Q: The target is the Lj965 prophage protein, with this sequence: MRLKDSDLITVYLREPMNTQDDEGYSICGWGDPQPIRMNVQSAGGTVNAQLYGKDIKYIKTCKYQGDLLAEGHGEGFGVCLKVSSSSDPDYKITAIQEFSTHKNVTLERIKRDEQND

The starting minibinder is: SLRRAKRLVKKLRRLIEEYKKTGDPKLIGKMLLVALKIMEQYRGDRKFFRRLPKKFFKAIEAMQQGASPEELVRRVEEILELAEEKVASQ

Computed backbone of the complex, before any changes:
Amino acid sequence: MRLKDSDLITVYLREPMNTQDDEGYSICGWGDPQPIRMNVQSAGGTVNAQLYGKDIKYIKTCKYQGDLLAEGHGEGFGVCLKVSSSSDPDYKITAIQEFSTHKNVTLERIKRDEQND
Amino acid sequence: SLRRAKRLVKKLRRLIEEYKKTGDPKLIGKMLLVALKIMEQYRGDRKFFRRLPKKFFKAIEAMQQGASPEELVRRVEEILELAEEKVASQ
């Protein structure tokens, strides 16, 4: 499969960085934005969201053909999708699956209620 | 953490049981989101990284191709079984 340029958008990849607060506790920060090109789709599409509930809209499925992401390298990275590249990312990568011609990448929206375990 | 993983697995089981009682396909979106959060808890585990994401992507593909709610829930049940096995081994 080859991705046509018209099917791609630029998003910004953010590597998680472990830092420490004034008391020495670890905190999570984000590295400098790296532009990448991906095809980004809602997991269920508009019709399937009506059928399977609104929570599916918090999941994006992407196709990627670059070298910055691979299985075991990129899970947990942030993605600035609907926000500026200088903002905290609004999505994170939760899964990557490699194929011979591309990679499937799953994004989950970050801005959720933290009590929702 | 194991505590969070246990809570997520329990939540997924409850959502599936609720579907079996109500038949409400709107629960499936929440099931998939919970499954995704379980995957996040185990992203450093190479066994789950290969097995669990594969089942998740198959469920998404089936949904995009118009699979029935019962088919989707069956695929979510496979995800639950893997996650329960992992939690039990810890």

A: All structures and binding effects here are computed rather than measured.

Q: Does predicted binding rise after the binder mutations R7K, K26Q and K30E?

A: No, it falls sharply. In helix 2, K26 lies against target G53 and K30 against target D55, while R7 in helix 1 has no lasting contact. Glutamate at 30 may repel D55, but the variant has no reliable bound structure to support that idea. The starting design remains the baseline.

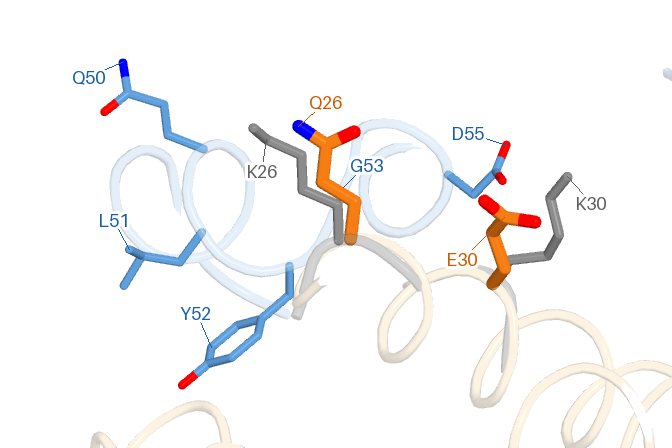
K26Q and K30E overlaid on the baseline pose near target Y52, G53 and D55, with old side chains gray, new ones orange and target residues blue. Dashes in these pictures mark polar contacts in a single prediction; a bond that most other predictions lack is treated as absent in the text.

Q: Does the P25F, A67S, P69A variant bind the target more tightly than the baseline?

A: No, predicted binding is much weaker. All three positions border target Y52: P25 rests on it, the backbone of loop residue A67 hydrogen-bonds to it, and P69 in helix 4 grazes it. The new contacts are uncertain, but the mutations may distort the tyrosine's surroundings.

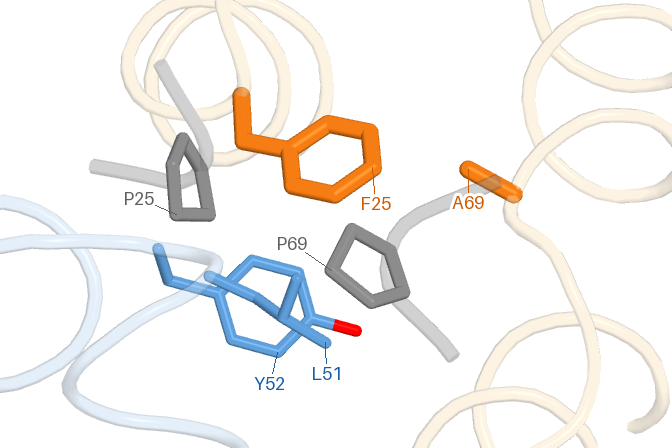
P25F and P69A beside target L51 and Y52.

Q: Would one expect the K11R, R43I, F57Q variant to bind less well?

A: Yes, it is expected to bind far less well, with no clear docking position. K11 is peripheral, but loop residue R43 meets target E75 and G76, and F57 in helix 3 covers target A95, Q97, N104 and T106. Removing a positive charge beside a glutamate and a ring from those strands could both hurt.

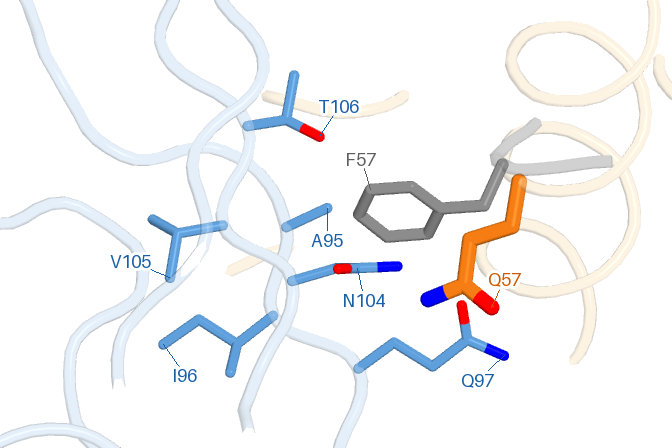
F57Q overlaid on the baseline pose near target A95, Q97, N104 and T106.

Q: What is the predicted effect of K30L, F49D and F57Y?

A: Decline, and a large one. F49 in helix 3 leans on target E75, so aspartate could bring like charges together. The binder also loses its lysine near target D55 and adds a hydroxyl to the ring at 57. The modelled complex is too uncertain to separate these effects.

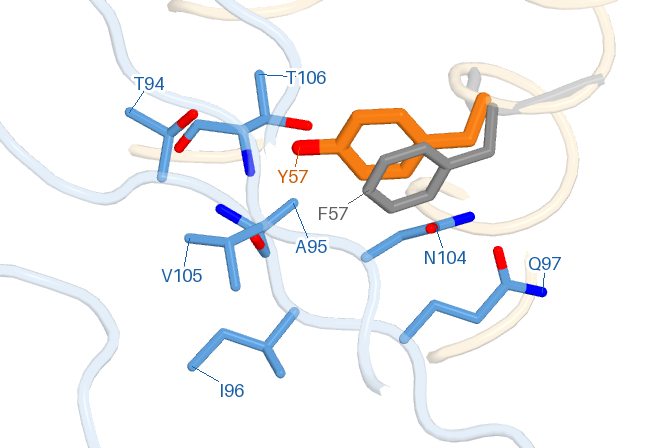
F57Y superimposed on the baseline pose near target A95, Q97, N104 and T106.

Q: Could R7F, P25V, K26E and A67S cost the binder some grip?

A: Yes, the predicted grip loosens. P25, K26 and A67 normally meet target Y52 and G53, whereas R7 has no stable partner. Disturbing that patch is a plausible cause, though the new side chains cannot be placed reliably.

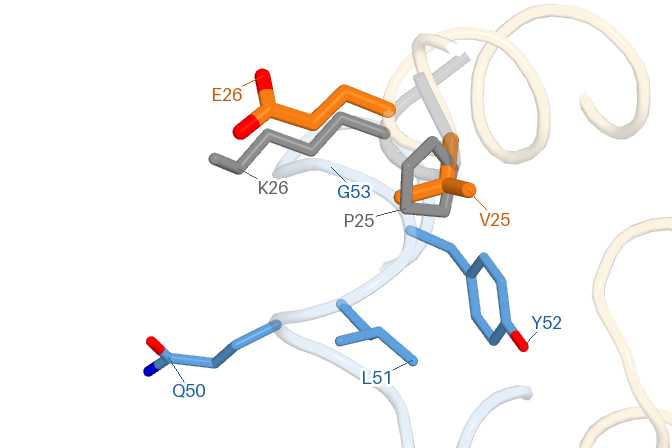
K26E and P25V beside target Y52 and G53.

Q: How would you summarise the effect of K26V, L36Q and Q64Y?

A: Greatly reduced predicted binding. L36 in helix 2 sits among target I59, T94, T106 and E108, and Q64 in helix 3 hydrogen-bonds to the backbone of target A43. The new arrangement is unresolved, but glutamine may suit the leucine's niche poorly, and tyrosine may not reproduce that bond.

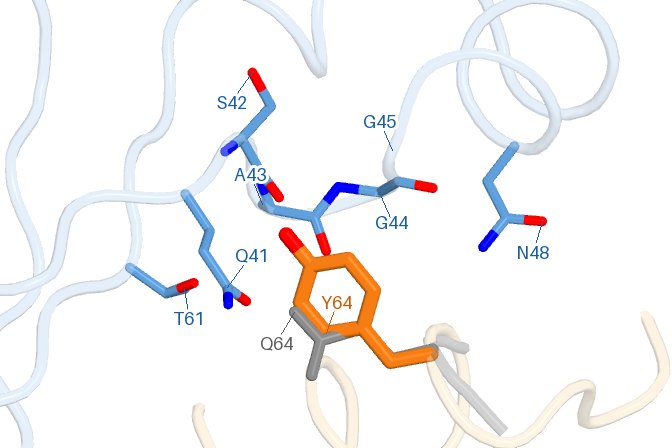
Q64Y overlaid on the baseline pose near target S42, A43 and T61.

Q: Does binding rise after P25V, K26E and R43L?

A: No, it is predicted to fall steeply, leaving no dependable pose. The same pair of mutations beside target Y52 and G53 appears again, now with the loss of the arginine near target E75. Either site could contribute.

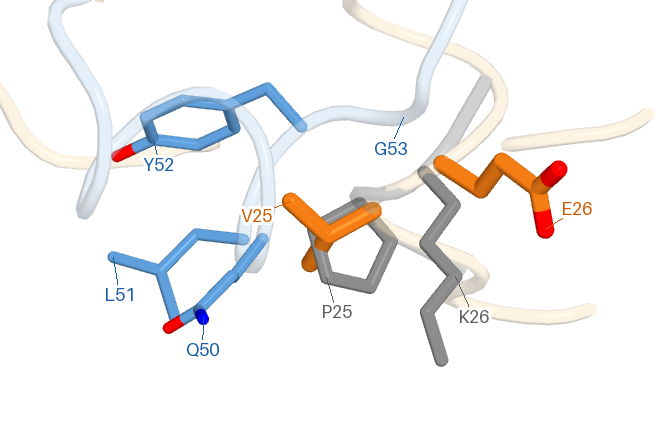
K26E and P25V superimposed on the baseline pose near target Y52 and G53.

Q: Does the I28V, F48L, F57W variant bind more tightly than the baseline?

A: Yes, it is predicted to bind more tightly, and it becomes the baseline. V28 keeps the contact with target Y52, and position 48 still has no steady partner. W57 retains target N104 but trades A95, Q97 and T106 for T61, so its larger ring may fit better further across the strands.

Elsewhere, binder K26, R50 and P53 gain target Y52, E71 and Q97 respectively, while R43 leaves target G76 and F49 leaves target E75. No single mutation can take the credit.

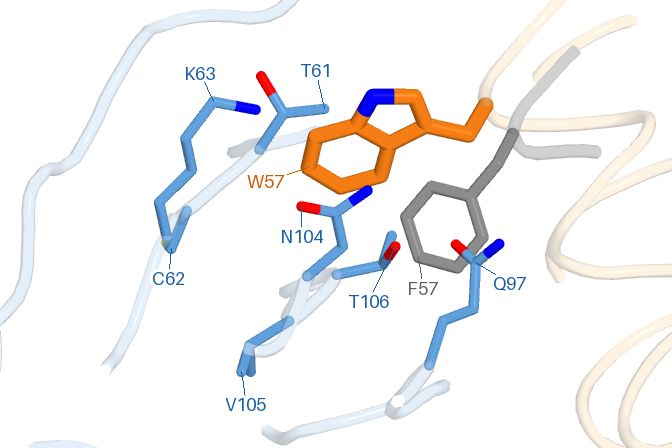
F57W among target T61, Q97, N104 and T106.

Q: Is the G29P, R43L, L72V variant expected to bind less well than the baseline?

A: Yes, it is predicted to bind much less well. G29 in helix 2 forms a backbone-to-backbone hydrogen bond with target Y52, which proline could disrupt by bending the helix. R43 against target E75 and L72, in helix 4, against target Y52 change too. Where the replacements settle is unclear.

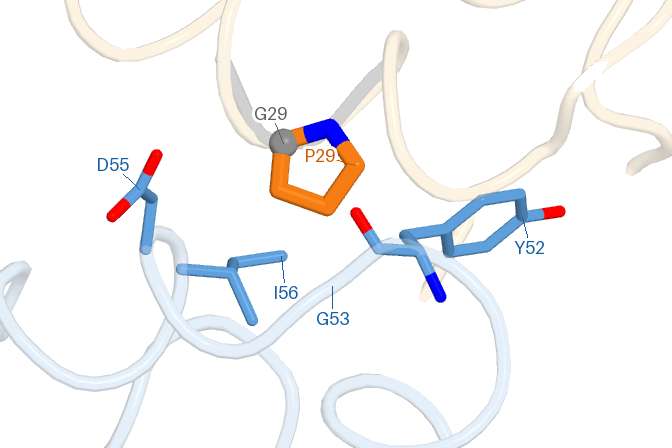
G29P overlaid on the baseline pose near target Y52, G53, D55 and I56.

Q: What verdict describes the predicted effect of L33V, R43K, W57E and Q64Y?

A: Decline, a severe one, with no trustworthy complex. L33 touches target D55, Y58 and E108, and W57 covers target T61 and N104, so smaller replacements probably sacrifice packing. R43's contact with target E75 and Q64's bond to target A43 are also at risk.

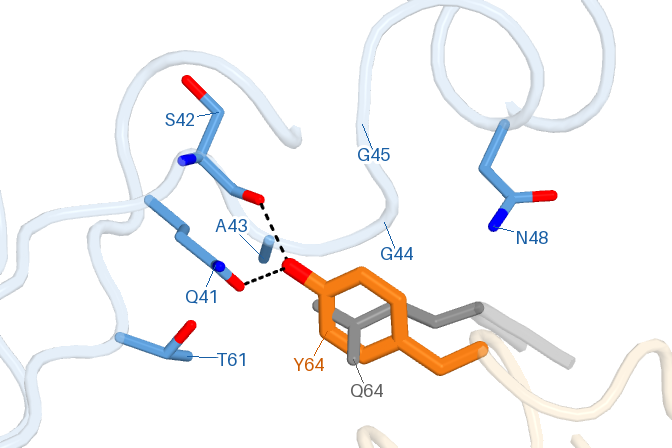
Q64Y beside target S42, A43 and T61.

Q: Could K21R, K54M and F56H loosen the binder's grip?

A: No, the predicted grip tightens greatly, and all three carry forward. In helix 3, K54 only brushes target Q97, whereas M54 lies against target F99. Methionine's flexible, nonpolar chain suits an aromatic neighbour, which may help, though this trial does not isolate it. H56 keeps the contact with target I59, position 21 stays off the interface, and binder I60 gains target T61.

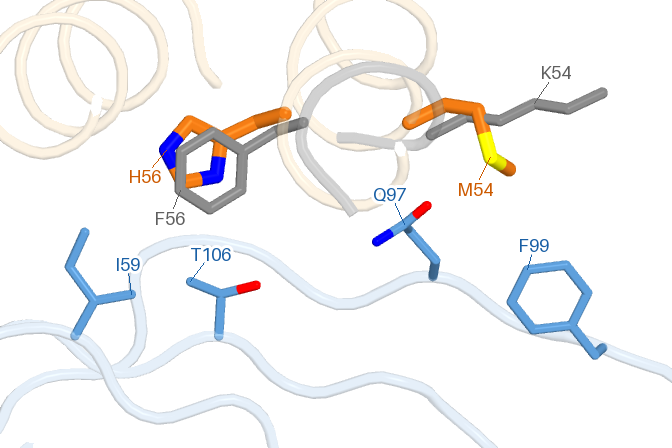
F56H and K54M with target I59, Q97 and F99.

Q: In brief, what do L8V, A35I, P53S and M63L do?

A: They enhance predicted binding, giving a new baseline. Where P53 rests on target A95 and Q97, S53 hydrogen-bonds to Q97 through both backbone and side chain. L63 keeps target Y52 and I56 and exchanges A43 for N48. Neither V8 nor I35 steadily touches the target.

Binder R46 gains a salt bridge to target E75, and F49 gains target E75 and A95. The added interactions may outweigh the packing lost at binder L32, L36 and M39.

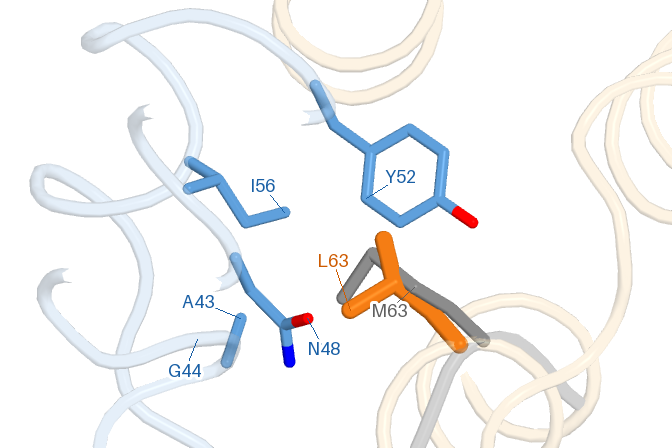
M63L among target A43, N48, Y52 and I56.

Q: Does binding increase after M39R, F49M, L63H and L72M?

A: No, computed binding drops sharply, and the variant's placement is uncertain. L63 and L72 both flank target Y52, where a polar histidine may be a poor substitute for leucine. F49's ring against target E75 and A95 also goes, and a charge arrives at 39, which previously just skims target T94 and A95.

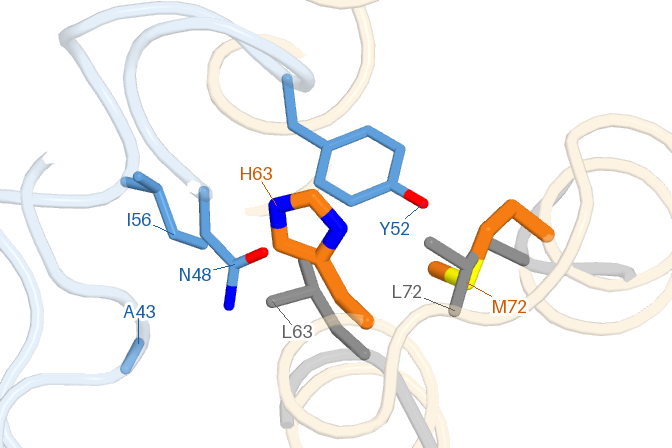
L63H and L72M overlaid on the baseline pose near target N48, Y52 and I56.

Q: Does the G29L, R50P, L63I variant hold the target more tightly?

A: No, modelled binding is far weaker. Leucine could crowd the close backbone approach of G29 to target Y52. Proline removes R50's salt bridge to target E71 and may strain helix 3, while isoleucine changes the shape facing target N48, Y52 and I56. Without a reliable pose, these remain possible causes.

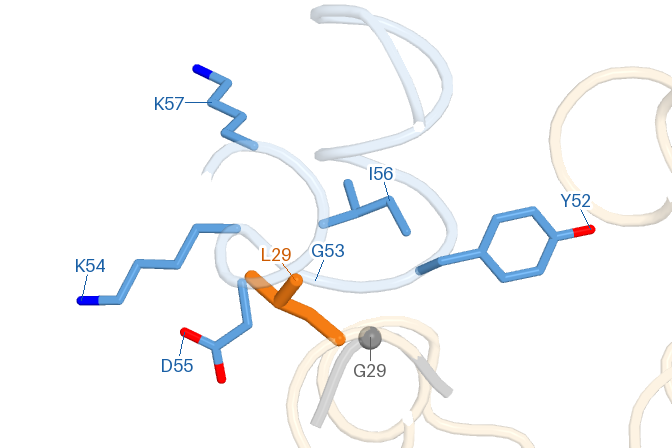
G29L superimposed on the baseline pose near target Y52, G53, D55 and I56.

Q: Would one expect the K26R, L36G, L72Y variant to bind less well?

A: Yes, it is expected to bind much more weakly. R26 preserves the contacts with target Y52 and G53, but G36 loses target I59 and hardly reaches E108, and Y72 no longer holds target Y52. Glycine strips away a nonpolar side chain and may loosen helix 2. New contacts from binder L32 to target I56 and I59 apparently cannot compensate.

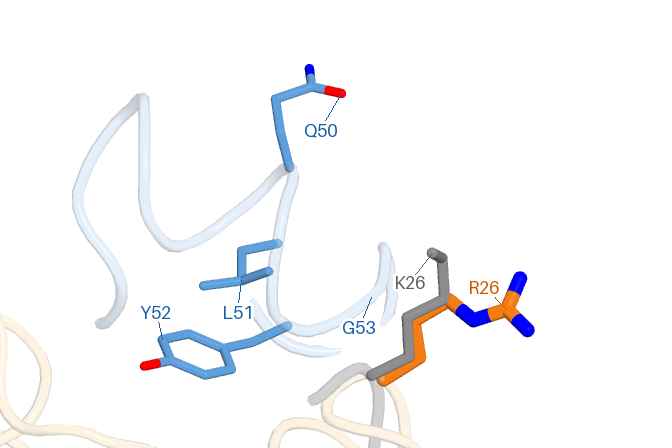
K26R beside target Y52 and G53.

Q: What is predicted for K30A, S53N and I60F?

A: Decline. N53 lacks serine's hydrogen bonds to target Q97, while position 30 still only grazes target D55. F60 adds target I56 and I59 to A43 and T61, but binder L63 loses target I56 and F49 loses target E75. The bigger ring may gain its contacts at a neighbour's expense.

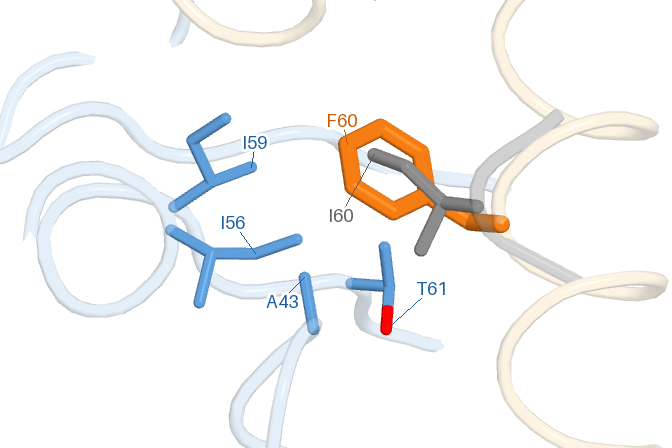
I60F among target A43, I56, I59 and T61.

Q: Could S53D, W57F, A67R and S68A cost some grip?

A: Yes, the predicted grip loosens greatly. D53 touches target Q97 without hydrogen-bonding, and F57 scarcely reaches target N104, whereas tryptophan covers T61, C62 and N104. R67 keeps the backbone bond to target Y52, while A68 loses a faint contact there. The salt bridge from R46 to target E75 and the bond from Q64 to target T61 also disappear, suggesting that helix 3 sits less well.

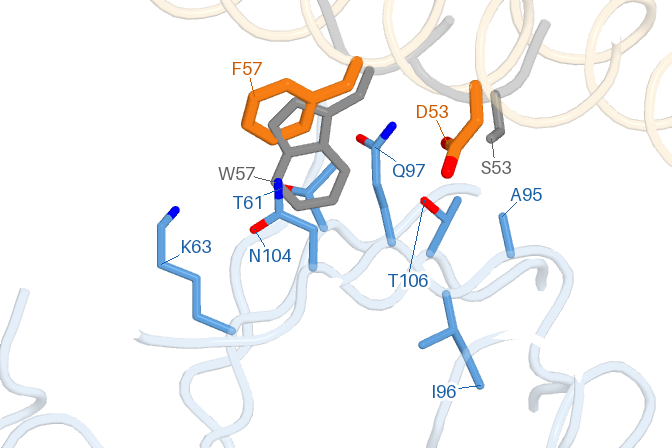
W57F and S53D with target T61, Q97 and N104.

Q: How would you sum up G29F, L32V and F49R?

A: Strongly reduced predicted binding, with no settled pose. A ring at 29 probably obstructs the approach to target Y52. Arginine at 49 might suit target E75, but gives up aromatic packing there and on A95. L32 only lightly touches target I56 and I59, so its contacts explain little.

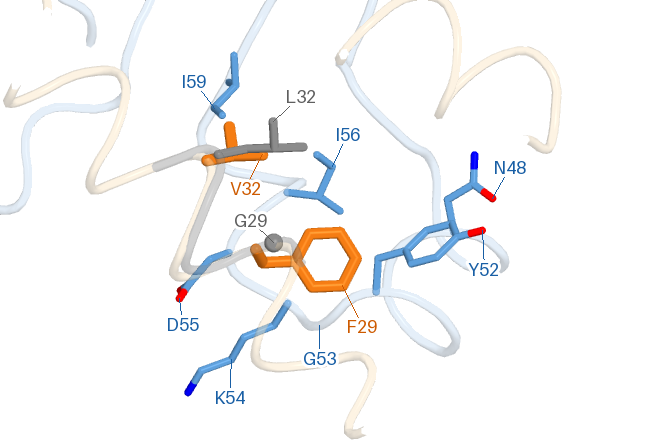
G29F and L32V overlaid on the baseline pose near target Y52, I56 and I59.

Q: Does binding rise after K26V, L36R and K37R?

A: No, it is predicted to fall. R36 forms salt bridges with target E108 and E114, but loses I59 and approaches the target's positive K92. R37 lacks the lysine's bridge to target E108, and V26 only skims target Y52 and G53. G29's bond to target Y52 and L33's packing on target D55 and Y58 vanish too, so the new charge pairs seem insufficient to offset the losses.

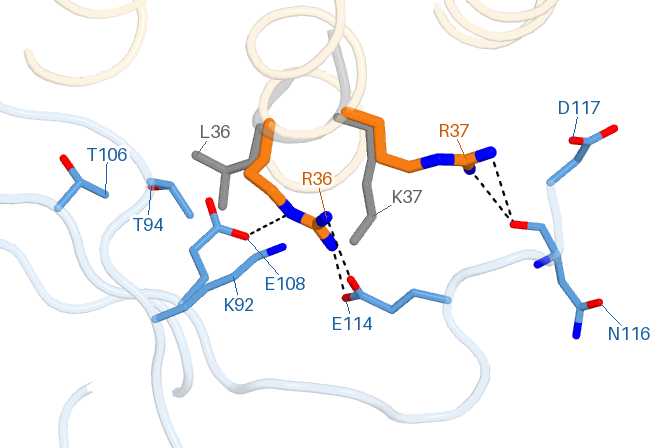
L36R and K37R with target K92, E108 and E114.

Q: Which design is best overall?

A: The one carrying I28V, F48L and F57W, then K21R, K54M and F56H, then L8V, A35I, P53S and M63L. It is predicted to bind far better than the start, with a confidently modelled interface.

Its sequence is: SLRRAKRVVKKLRRLIEEYKRTGDPKLVGKMLLVILKIMEQYRGDRKLFRRLSMKHWKAIEALQQGASPEELVRRVEEILELAEEKVASQ

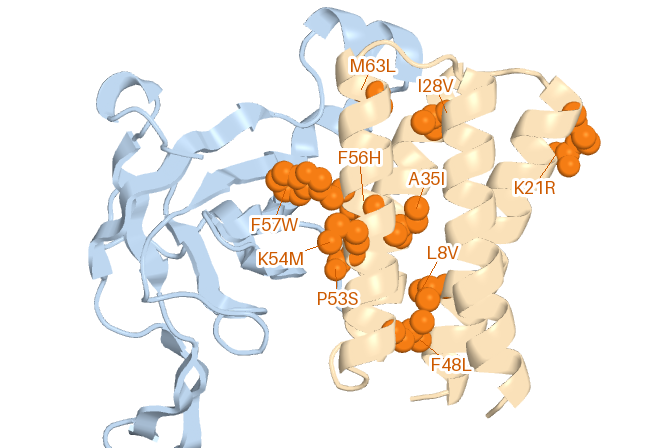
The whole final complex, with the target pale blue, the binder pale orange and side chains that differ from the start as orange spheres.

Q: What does this target want from a binder?

A: The predictions favor enclosing target Y52 with nonpolar side chains at binder P25, V28, L63, P69 and L72, with K26 alongside and backbone hydrogen bonds from G29 and A67. Along helix 2, they favor leucines at 33 and 36 against target I59, and lysine at 37 paired with target E108.

On helix 3, they favor a small hydrogen-bonding serine at 53 for target Q97, methionine at 54 for target F99, and a broad tryptophan at 57 over target T61, C62 and N104. I60 packs against target T61, and Q64 hydrogen-bonds to target S42 and T61. Arginines at 43, 46 and 50 complement target E75 and E71, with F49 packed nearby.

Because the mutations come in groups, each preference is an inference. The predictions argue against bulk or proline at 29, glycine or polar residues at 36, charge at 49, and smaller or charged replacements for the tryptophan at 57.